# Tuning a minibinder against acetyl-CoA carboxylase

The starting design is a helical minibinder of 86 residues that sits against the strands and loops of its target, an acetyl-CoA carboxylase from Lactobacillaceae (possibly just one domain of it). All structures and outcomes here are computed, and none has been measured.

Target sequence: MNSDFRIIIQRIEKYFTRRRDTEYYLQVVNDQYDETYNFFINIRPRNQRMHSIPLHTVENYRLSYLEKLINKIMEQYQFSITYDGFVGLRWPMNQELIQKRRHKDE

Starting design: MKNFDKKEVNELIKKASPWLKGDSDDPEKQAKVGREILAFILKNADKFSKDTLKKLKLSYKDAFGGGEVDEPDAHNFFRLFAKTVQ

The two are predicted to dock like this:
Amino acid sequence: MNSDFRIIIQRIEKYFTRRRDTEYYLQVVNDQYDETYNFFINIRPRNQRMHSIPLHTVENYRLSYLEKLINKIMEQYQFSITYDGFVGLRWPMNQELIQKRRHKDE
Amino acid sequence: MKNFDKKEVNELIKKASPWLKGDSDDPEKQAKVGREILAFILKNADKFSKDTLKKLKLSYKDAFGGGEVDEPDAHNFFRLFAKTVQ
């Protein structure tokens, strides 16, 4: 059993309380400095700032591994997922671009 | 091996802890803690490898350099700092 998957699911269940006035989505950040994939759940109650809660840091730094992990998560939860730090990268299996280019601190 | 002031390091990690745990959404305080950590890094620049110092500065810029705090990038900066100074 994949420990990254189990930890992410367990922490999603802790924070995804399904409040009606609240937006929930996942964010995956490619931390190129640490060579990890960092998972967050983003929570935005109505008329409030979005708050990012860390779920887990994945140290297996392979896109093929990440793609499989995300596919398994999506089988259980149909979250929208935003990706940061993946500009120009494609998923190995489906060959689609992971992220559109972001405009940050030029 | 690393010769950091342990009291100062522990105080900074304690200040960053609310955002490492996801317990705070106060971006002004988050940015203030970020600036305090950057000041510590620059004061102690000779105690980091050149590569590590570069990574810390770039991570800080990603989190705080855009006019408003990027909360996931700020988390990653605080985590990178804590990992580096332990």

The binder's fourth helix supplies much of the interface. Its E71 hydrogen-bonds to target H51 and the S52 backbone, P72 and H75 lie against target F40, and N76 hydrogen-bonds to target N38. Further along, R79 and K83 form salt bridges with target D34. The third helix gathers K55, L58, S59 and D62 around target Y33, while binder G22, D25 and P27 meet the target around R49 and H51.

Each variant makes one change to the running best, which at first is the starting design.

## 1. R79→H

R79→H, in the fourth helix, is predicted to diminish binding. Arginine pairs with target D34 and rests against T57, whereas the histidine variant cannot be placed reliably on the target. Histidine is shorter and mostly uncharged, so it may struggle to reach this patch. R79 stays.

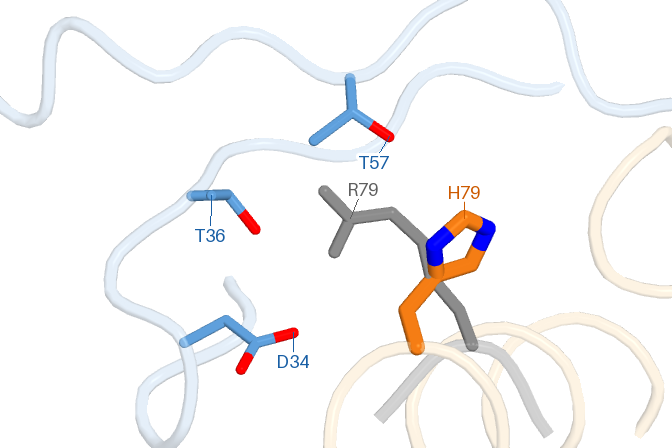
R79→H, with the old side chain in gray, the new one in orange, and target D34, T36 and T57 in blue. Each close-up shows one of several predicted models, with close polar atoms joined by dashes; the text counts only contacts that most of the models share.

## 2. K55→W

With K55→W in the third helix, the modelled interaction gets weaker. Lysine lies against target Y33, where its flexible carbon chain can follow the ring. The variant has no dependable pose, so it is only an inference that rigid, bulky tryptophan fits less easily. K55 is kept.

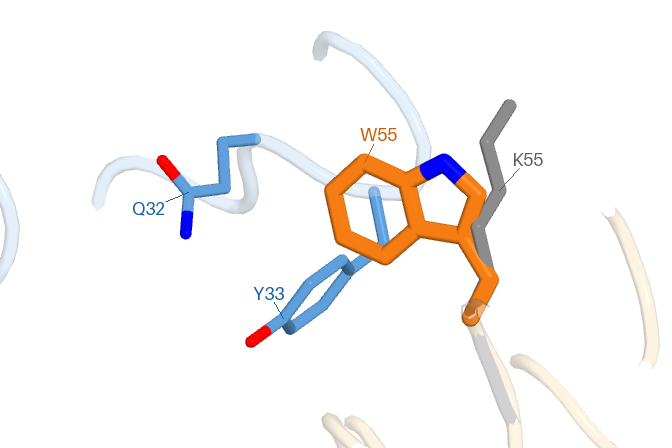
K55→W near target Q32 and Y33, with the variant overlaid on the earlier design's pose.

## 3. P72→I

P72→I is predicted to destabilize the complex. Proline sits near the start of the fourth helix, a place it often suits, and nestles against target F40 and S52. With isoleucine, the binder's placement becomes uncertain. A larger side chain may crowd this spot or alter the helix's first turn, and proline remains.

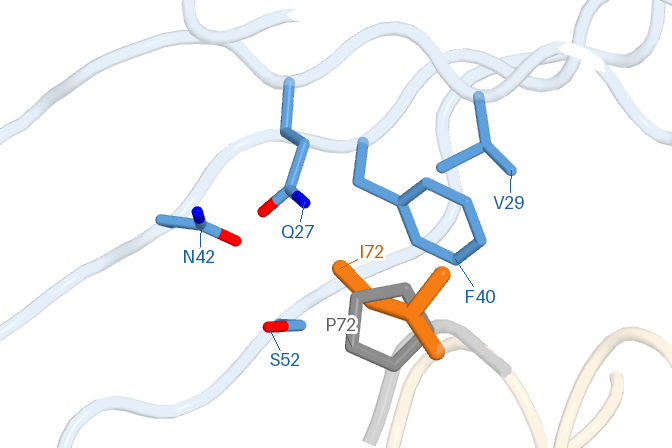
P72→I among target Q27, V29, F40 and S52.

## 4. P27→L

P27→L, in the second helix, is predicted to boost binding greatly. Both residues lean on target R49, and binder N76 now also presses against target N38. These small differences do not explain so large an effect. Leucine may cover the arginine's carbon chain better, or favor a more regular helix. This variant becomes the running best.

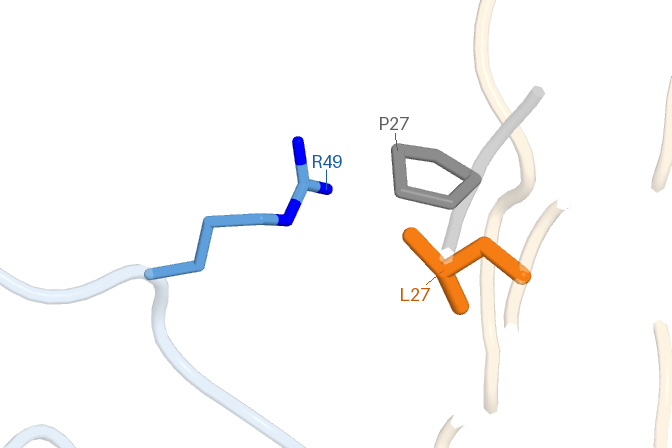
P27→L beside target R49.

## 5. S59→D

The modelled interaction gets much weaker with S59→D. Serine is part of the third helix's cradle for target Y33, and no trustworthy arrangement emerges once it is replaced. A likely reason is that aspartate puts a charge beside the aromatic ring, where shedding water would be costly. S59 stays.

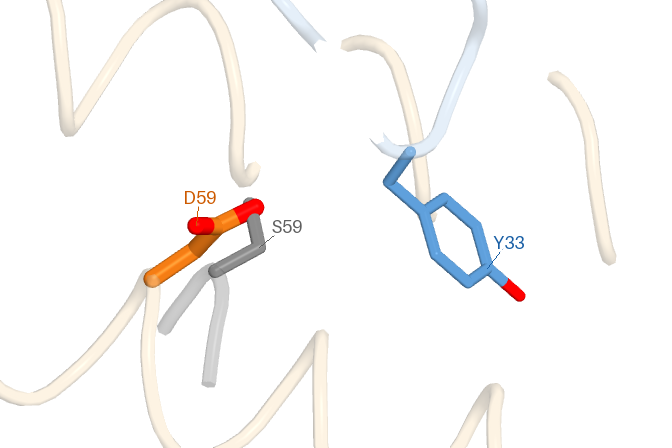
S59→D next to target Y33.

## 6. H75→F

H75→F is predicted to stabilize the complex. Histidine touches target F40 and P54 from the fourth helix. Phenylalanine keeps both contacts and extends to target N38, while binder N76 loses its packing against that residue but retains the hydrogen bond. A nonpolar ring plausibly suits the greasy surface of F40 and P54 better. F75 joins L27 in the running best.

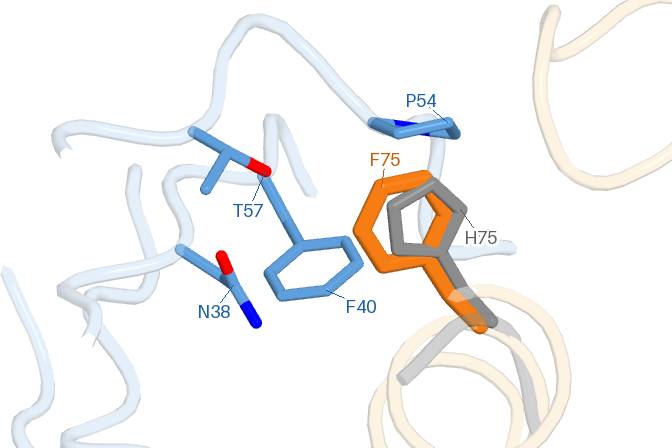
H75→F with target N38, F40, P54 and T57.

## 7. N76→F

One position along, N76→F is predicted to diminish binding sharply. Asparagine rests on target D31 and hydrogen-bonds to N38. The variant's pose is unresolved, but phenylalanine's side chain cannot make that bond and is probably too large and nonpolar for these neighbors. N76 is retained.

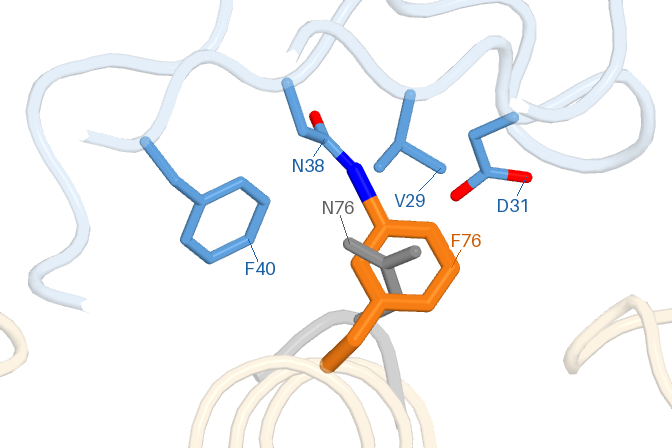
N76→F among target V29, D31, N38 and F40.

## 8. D73→R

With D73→R, the modelled interaction gets stronger. This fourth-helix aspartate has no consistent partner, whereas arginine forms a salt bridge with target D84. Binder D70 also ends up near D84, a like-charge pairing, and binder K21 loses a backbone hydrogen bond to target R11. Replacing a negative charge near D84 appears to outweigh those costs. R73 is carried forward with L27 and F75.

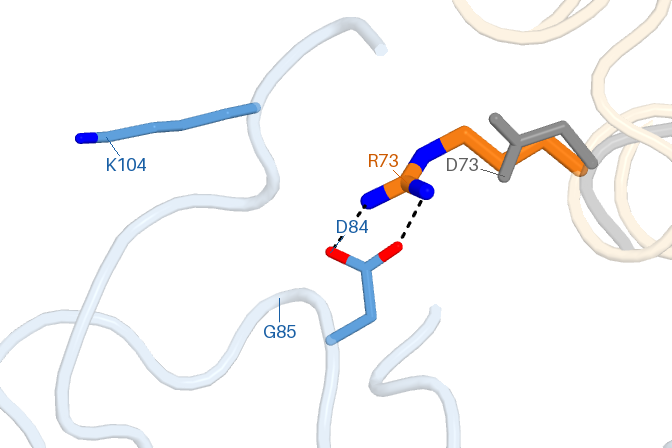
D73→R near target D84, G85 and K104.

## 9. F75→W

F75→W leaves predicted binding about the same. Tryptophan covers target N38, F40 and P54 just as phenylalanine does. Binder D62 adds packing against target Y33, and binder R73 reaches target V29 and the N30 backbone, without a clear benefit. Either large hydrophobic ring seems to satisfy the patch, and F75 stays.

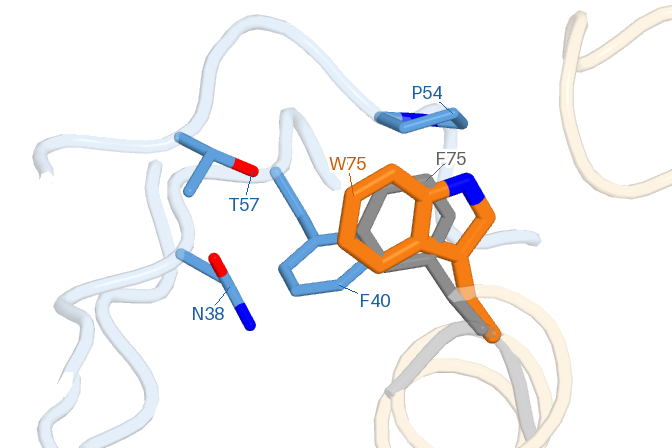
F75→W with target N38, F40, P54 and T57.

## 10. L80→F

The modelled interaction holds steady with L80→F. Leucine touches target D34 from the fourth helix, and phenylalanine extends that contact to Y33. Binder K83 also gains a salt bridge with target E59. There seems to be room for a ring here but little reward, so the running best keeps L80.

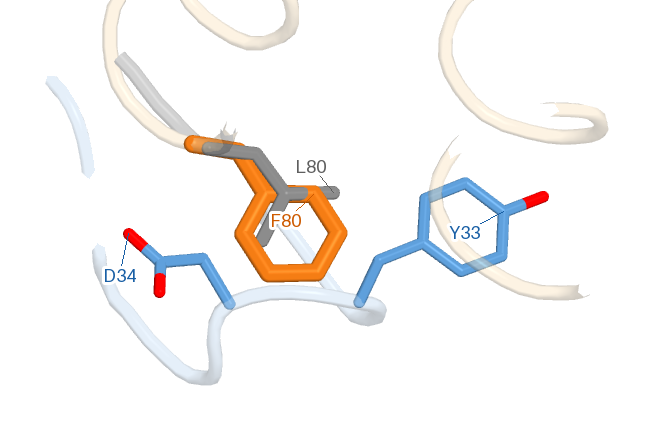
L80→F beside target Y33 and D34.

## 11. R73→E

R73→E is predicted to destabilize the complex severely. The salt bridge with target D84 gives way to two negative charges in close quarters. Binder R79 loses a hydrogen bond to target T57, and binder L80 leaves target D34. Binder K21 regains its backbone bond and D70 moves clear of target D84, but neither compensates. Repulsion at position 73 is the likely cause, and R73 remains.

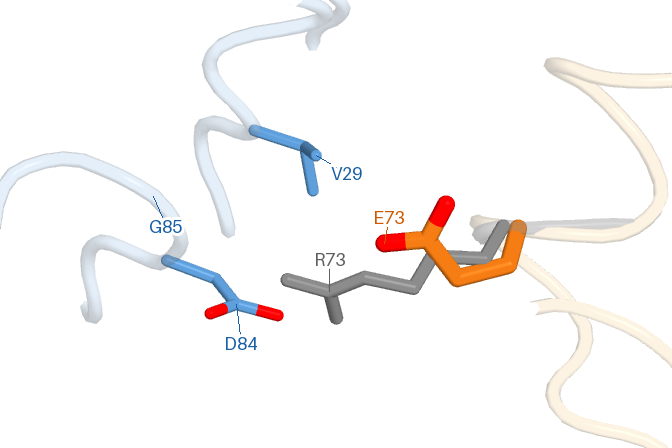
R73→E near target V29, D84 and G85.

## 12. D25→N

D25→N, in a binder loop, makes no clear difference to predicted binding. Both residues form a backbone hydrogen bond with target R49 and lie against H51. Their similar shapes suggest that fit and backbone position matter more here than charge. D25 is kept.

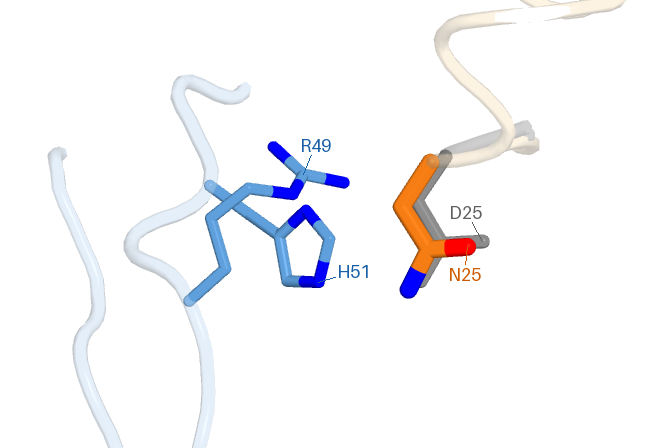
D25→N with target R49 and H51.

## 13. R79→K

The predicted stability of the complex is essentially unchanged by R79→K. In the running best, arginine bridges to target D34 and E59, and both rests on and hydrogen-bonds to T57. Lysine keeps only the packing against T57. Arginine's polar network may therefore contribute less than it appears to, though R79 stays.

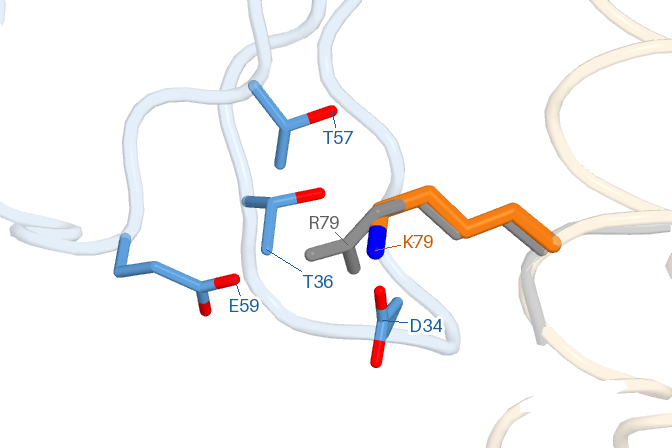
R79→K among target D34, T36, T57 and E59.

## 14. R73→Y

With R73→Y, the modelled interaction is about as strong as before. Tyrosine trades the salt bridge for packing against target V29 and D84. Elsewhere, binder D25 and D62 lose their hydrogen bonds to target R49 and Y33, binder K21 recovers its bond to target R11, and binder D70 draws away from target D84. A positive charge seems optional at position 73, provided the residue is not acidic. R73 is retained.

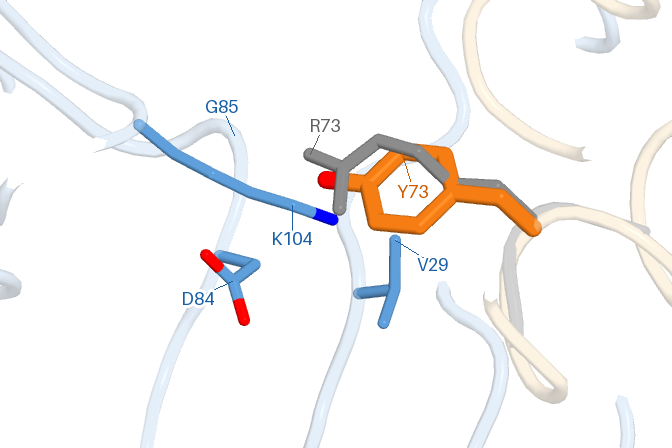
R73→Y near target V29, D84, G85 and K104.

## 15. R79→Y

R79→Y is predicted neither to boost nor to diminish binding appreciably. Tyrosine gives up arginine's salt bridges but still lies on target T57 and hydrogen-bonds to E59, which also pairs with binder K83. Arginine, lysine and tyrosine all reach T57, so length may be what histidine lacks, although that change was made in an earlier design. The running best keeps R79.

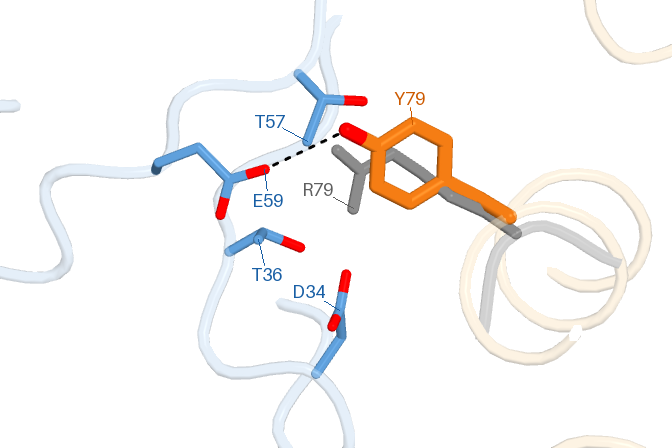
R79→Y among target D34, T36, T57 and E59.

## 16. K83→R

Predicted binding stays level with K83→R, near the end of the fourth helix. Lysine already forms a salt bridge with target D34. Arginine keeps it, presses against D34 and adds a bridge to target E59. Extra ion pairs may earn little where water competes for them, and K83 remains.

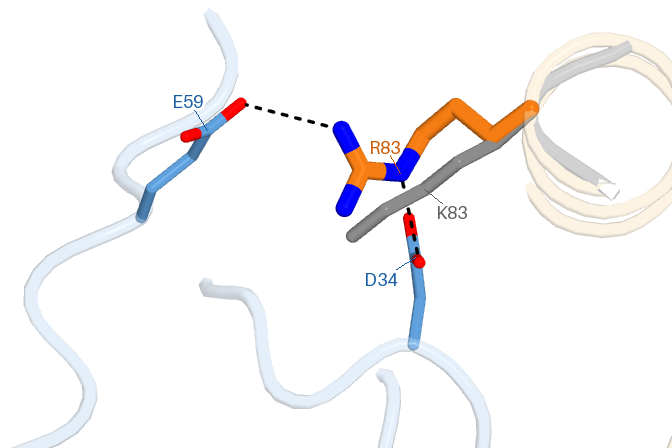
K83→R beside target D34 and E59.

## 17. R73→K

R73→K has little effect on the modelled interaction. Lysine forms a salt bridge with target D84 as arginine does, which suggests that nothing here depends on arginine's particular shape. The running best is unchanged.

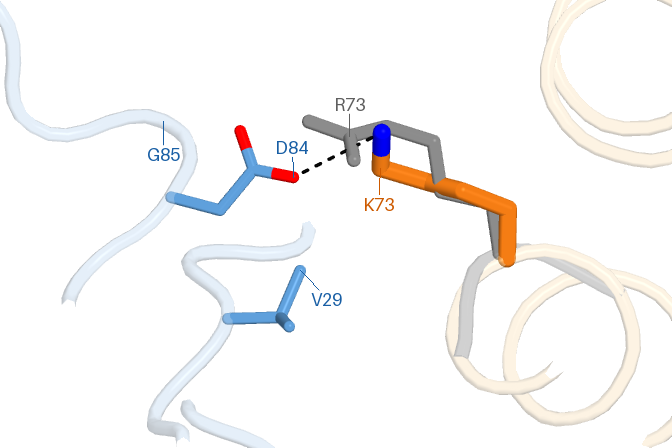
R73→K near target V29, D84 and G85.

## 18. P72→L

P72→L is predicted to diminish binding. Leucine keeps proline's contact with target F40 but leaves S52 for Q27 and V29. Binder E71 loses its hydrogen bond to the target S52 backbone, and binder D25 slips off target H51. As with isoleucine, a larger residue may disturb how the start of the helix seats. P72 stays.

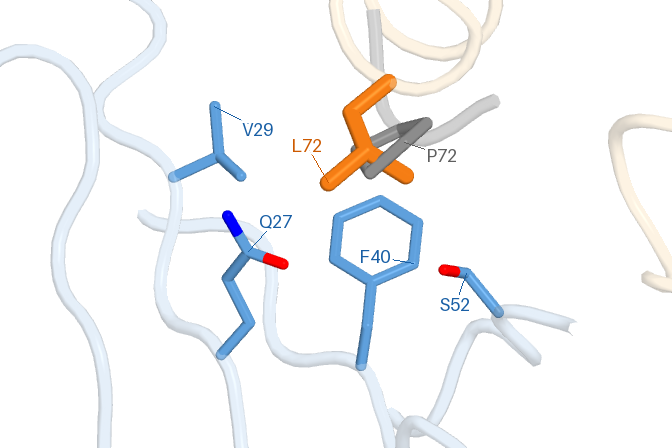
P72→L among target Q27, V29, F40 and S52.

## 19. W19→Y

W19→Y, in the first helix, leaves the complex about as stable in the prediction. Either ring only grazes target P54, and binder R73 picks up a contact with target V29. The position is probably too peripheral for this swap to matter, and W19 is kept.

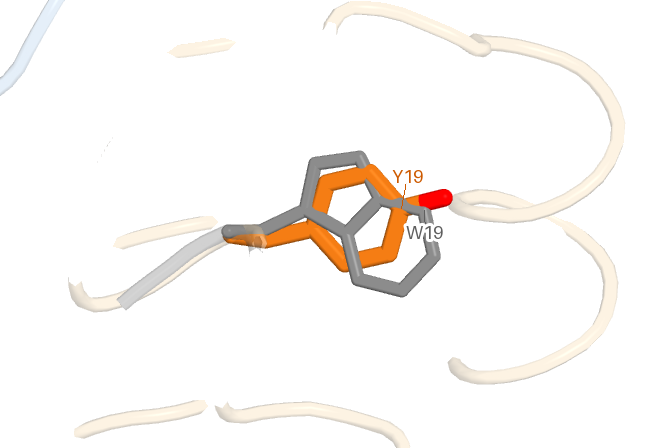
W19→Y, with no target residue near enough to be drawn.

## The best design

The best design overall is P27→L/D73→R/H75→F, from variant 8. It is predicted to bind far more strongly than the starting design, and its interface is modelled with confidence.

Final sequence: MKNFDKKEVNELIKKASPWLKGDSDDLEKQAKVGREILAFILKNADKFSKDTLKKLKLSYKDAFGGGEVDEPRAFNFFRLFAKTVQ

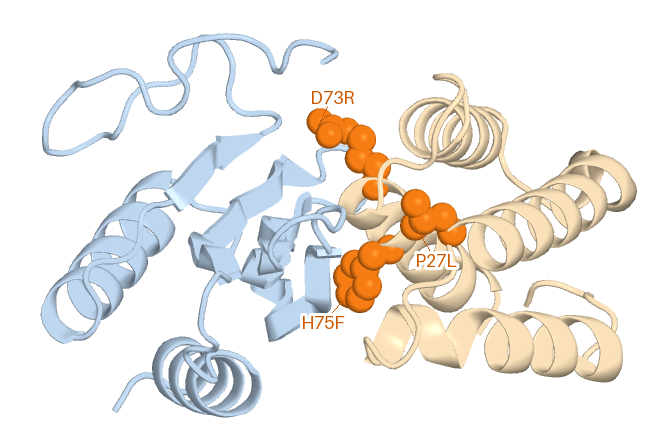
The whole final complex, with the target in pale blue, the binder in pale orange and the side chains changed by P27→L/D73→R/H75→F as orange spheres.

## What this target wants from a binder

The predictions favor an interface built around the binder's fourth helix, with hydrophobic and polar residues each in their place. Compact proline at 72 suits target F40 and S52, and phenylalanine or tryptophan at 75 covers target F40 and P54. Next door, position 76 favors a small polar side chain, asparagine, that can hydrogen-bond to target N38.

The target's acidic residues allow more choice. Binder position 73, facing target D84, accepts arginine, lysine or tyrosine. The same three serve at 79, where each reaches target T57, and either lysine or arginine at 83 pairs with target D34. Beyond this helix, the predictions favor leucine over proline at 27, against target R49, and keeping binder K55 and small, neutral S59 beside target Y33.

The changes to avoid, according to the predictions, are acidic residues at binder positions 59 and 73, tryptophan at 55, phenylalanine at 76, larger aliphatic residues at 72 and histidine at 79. Extra contacts at 80 or 83 are expected to add little to binding.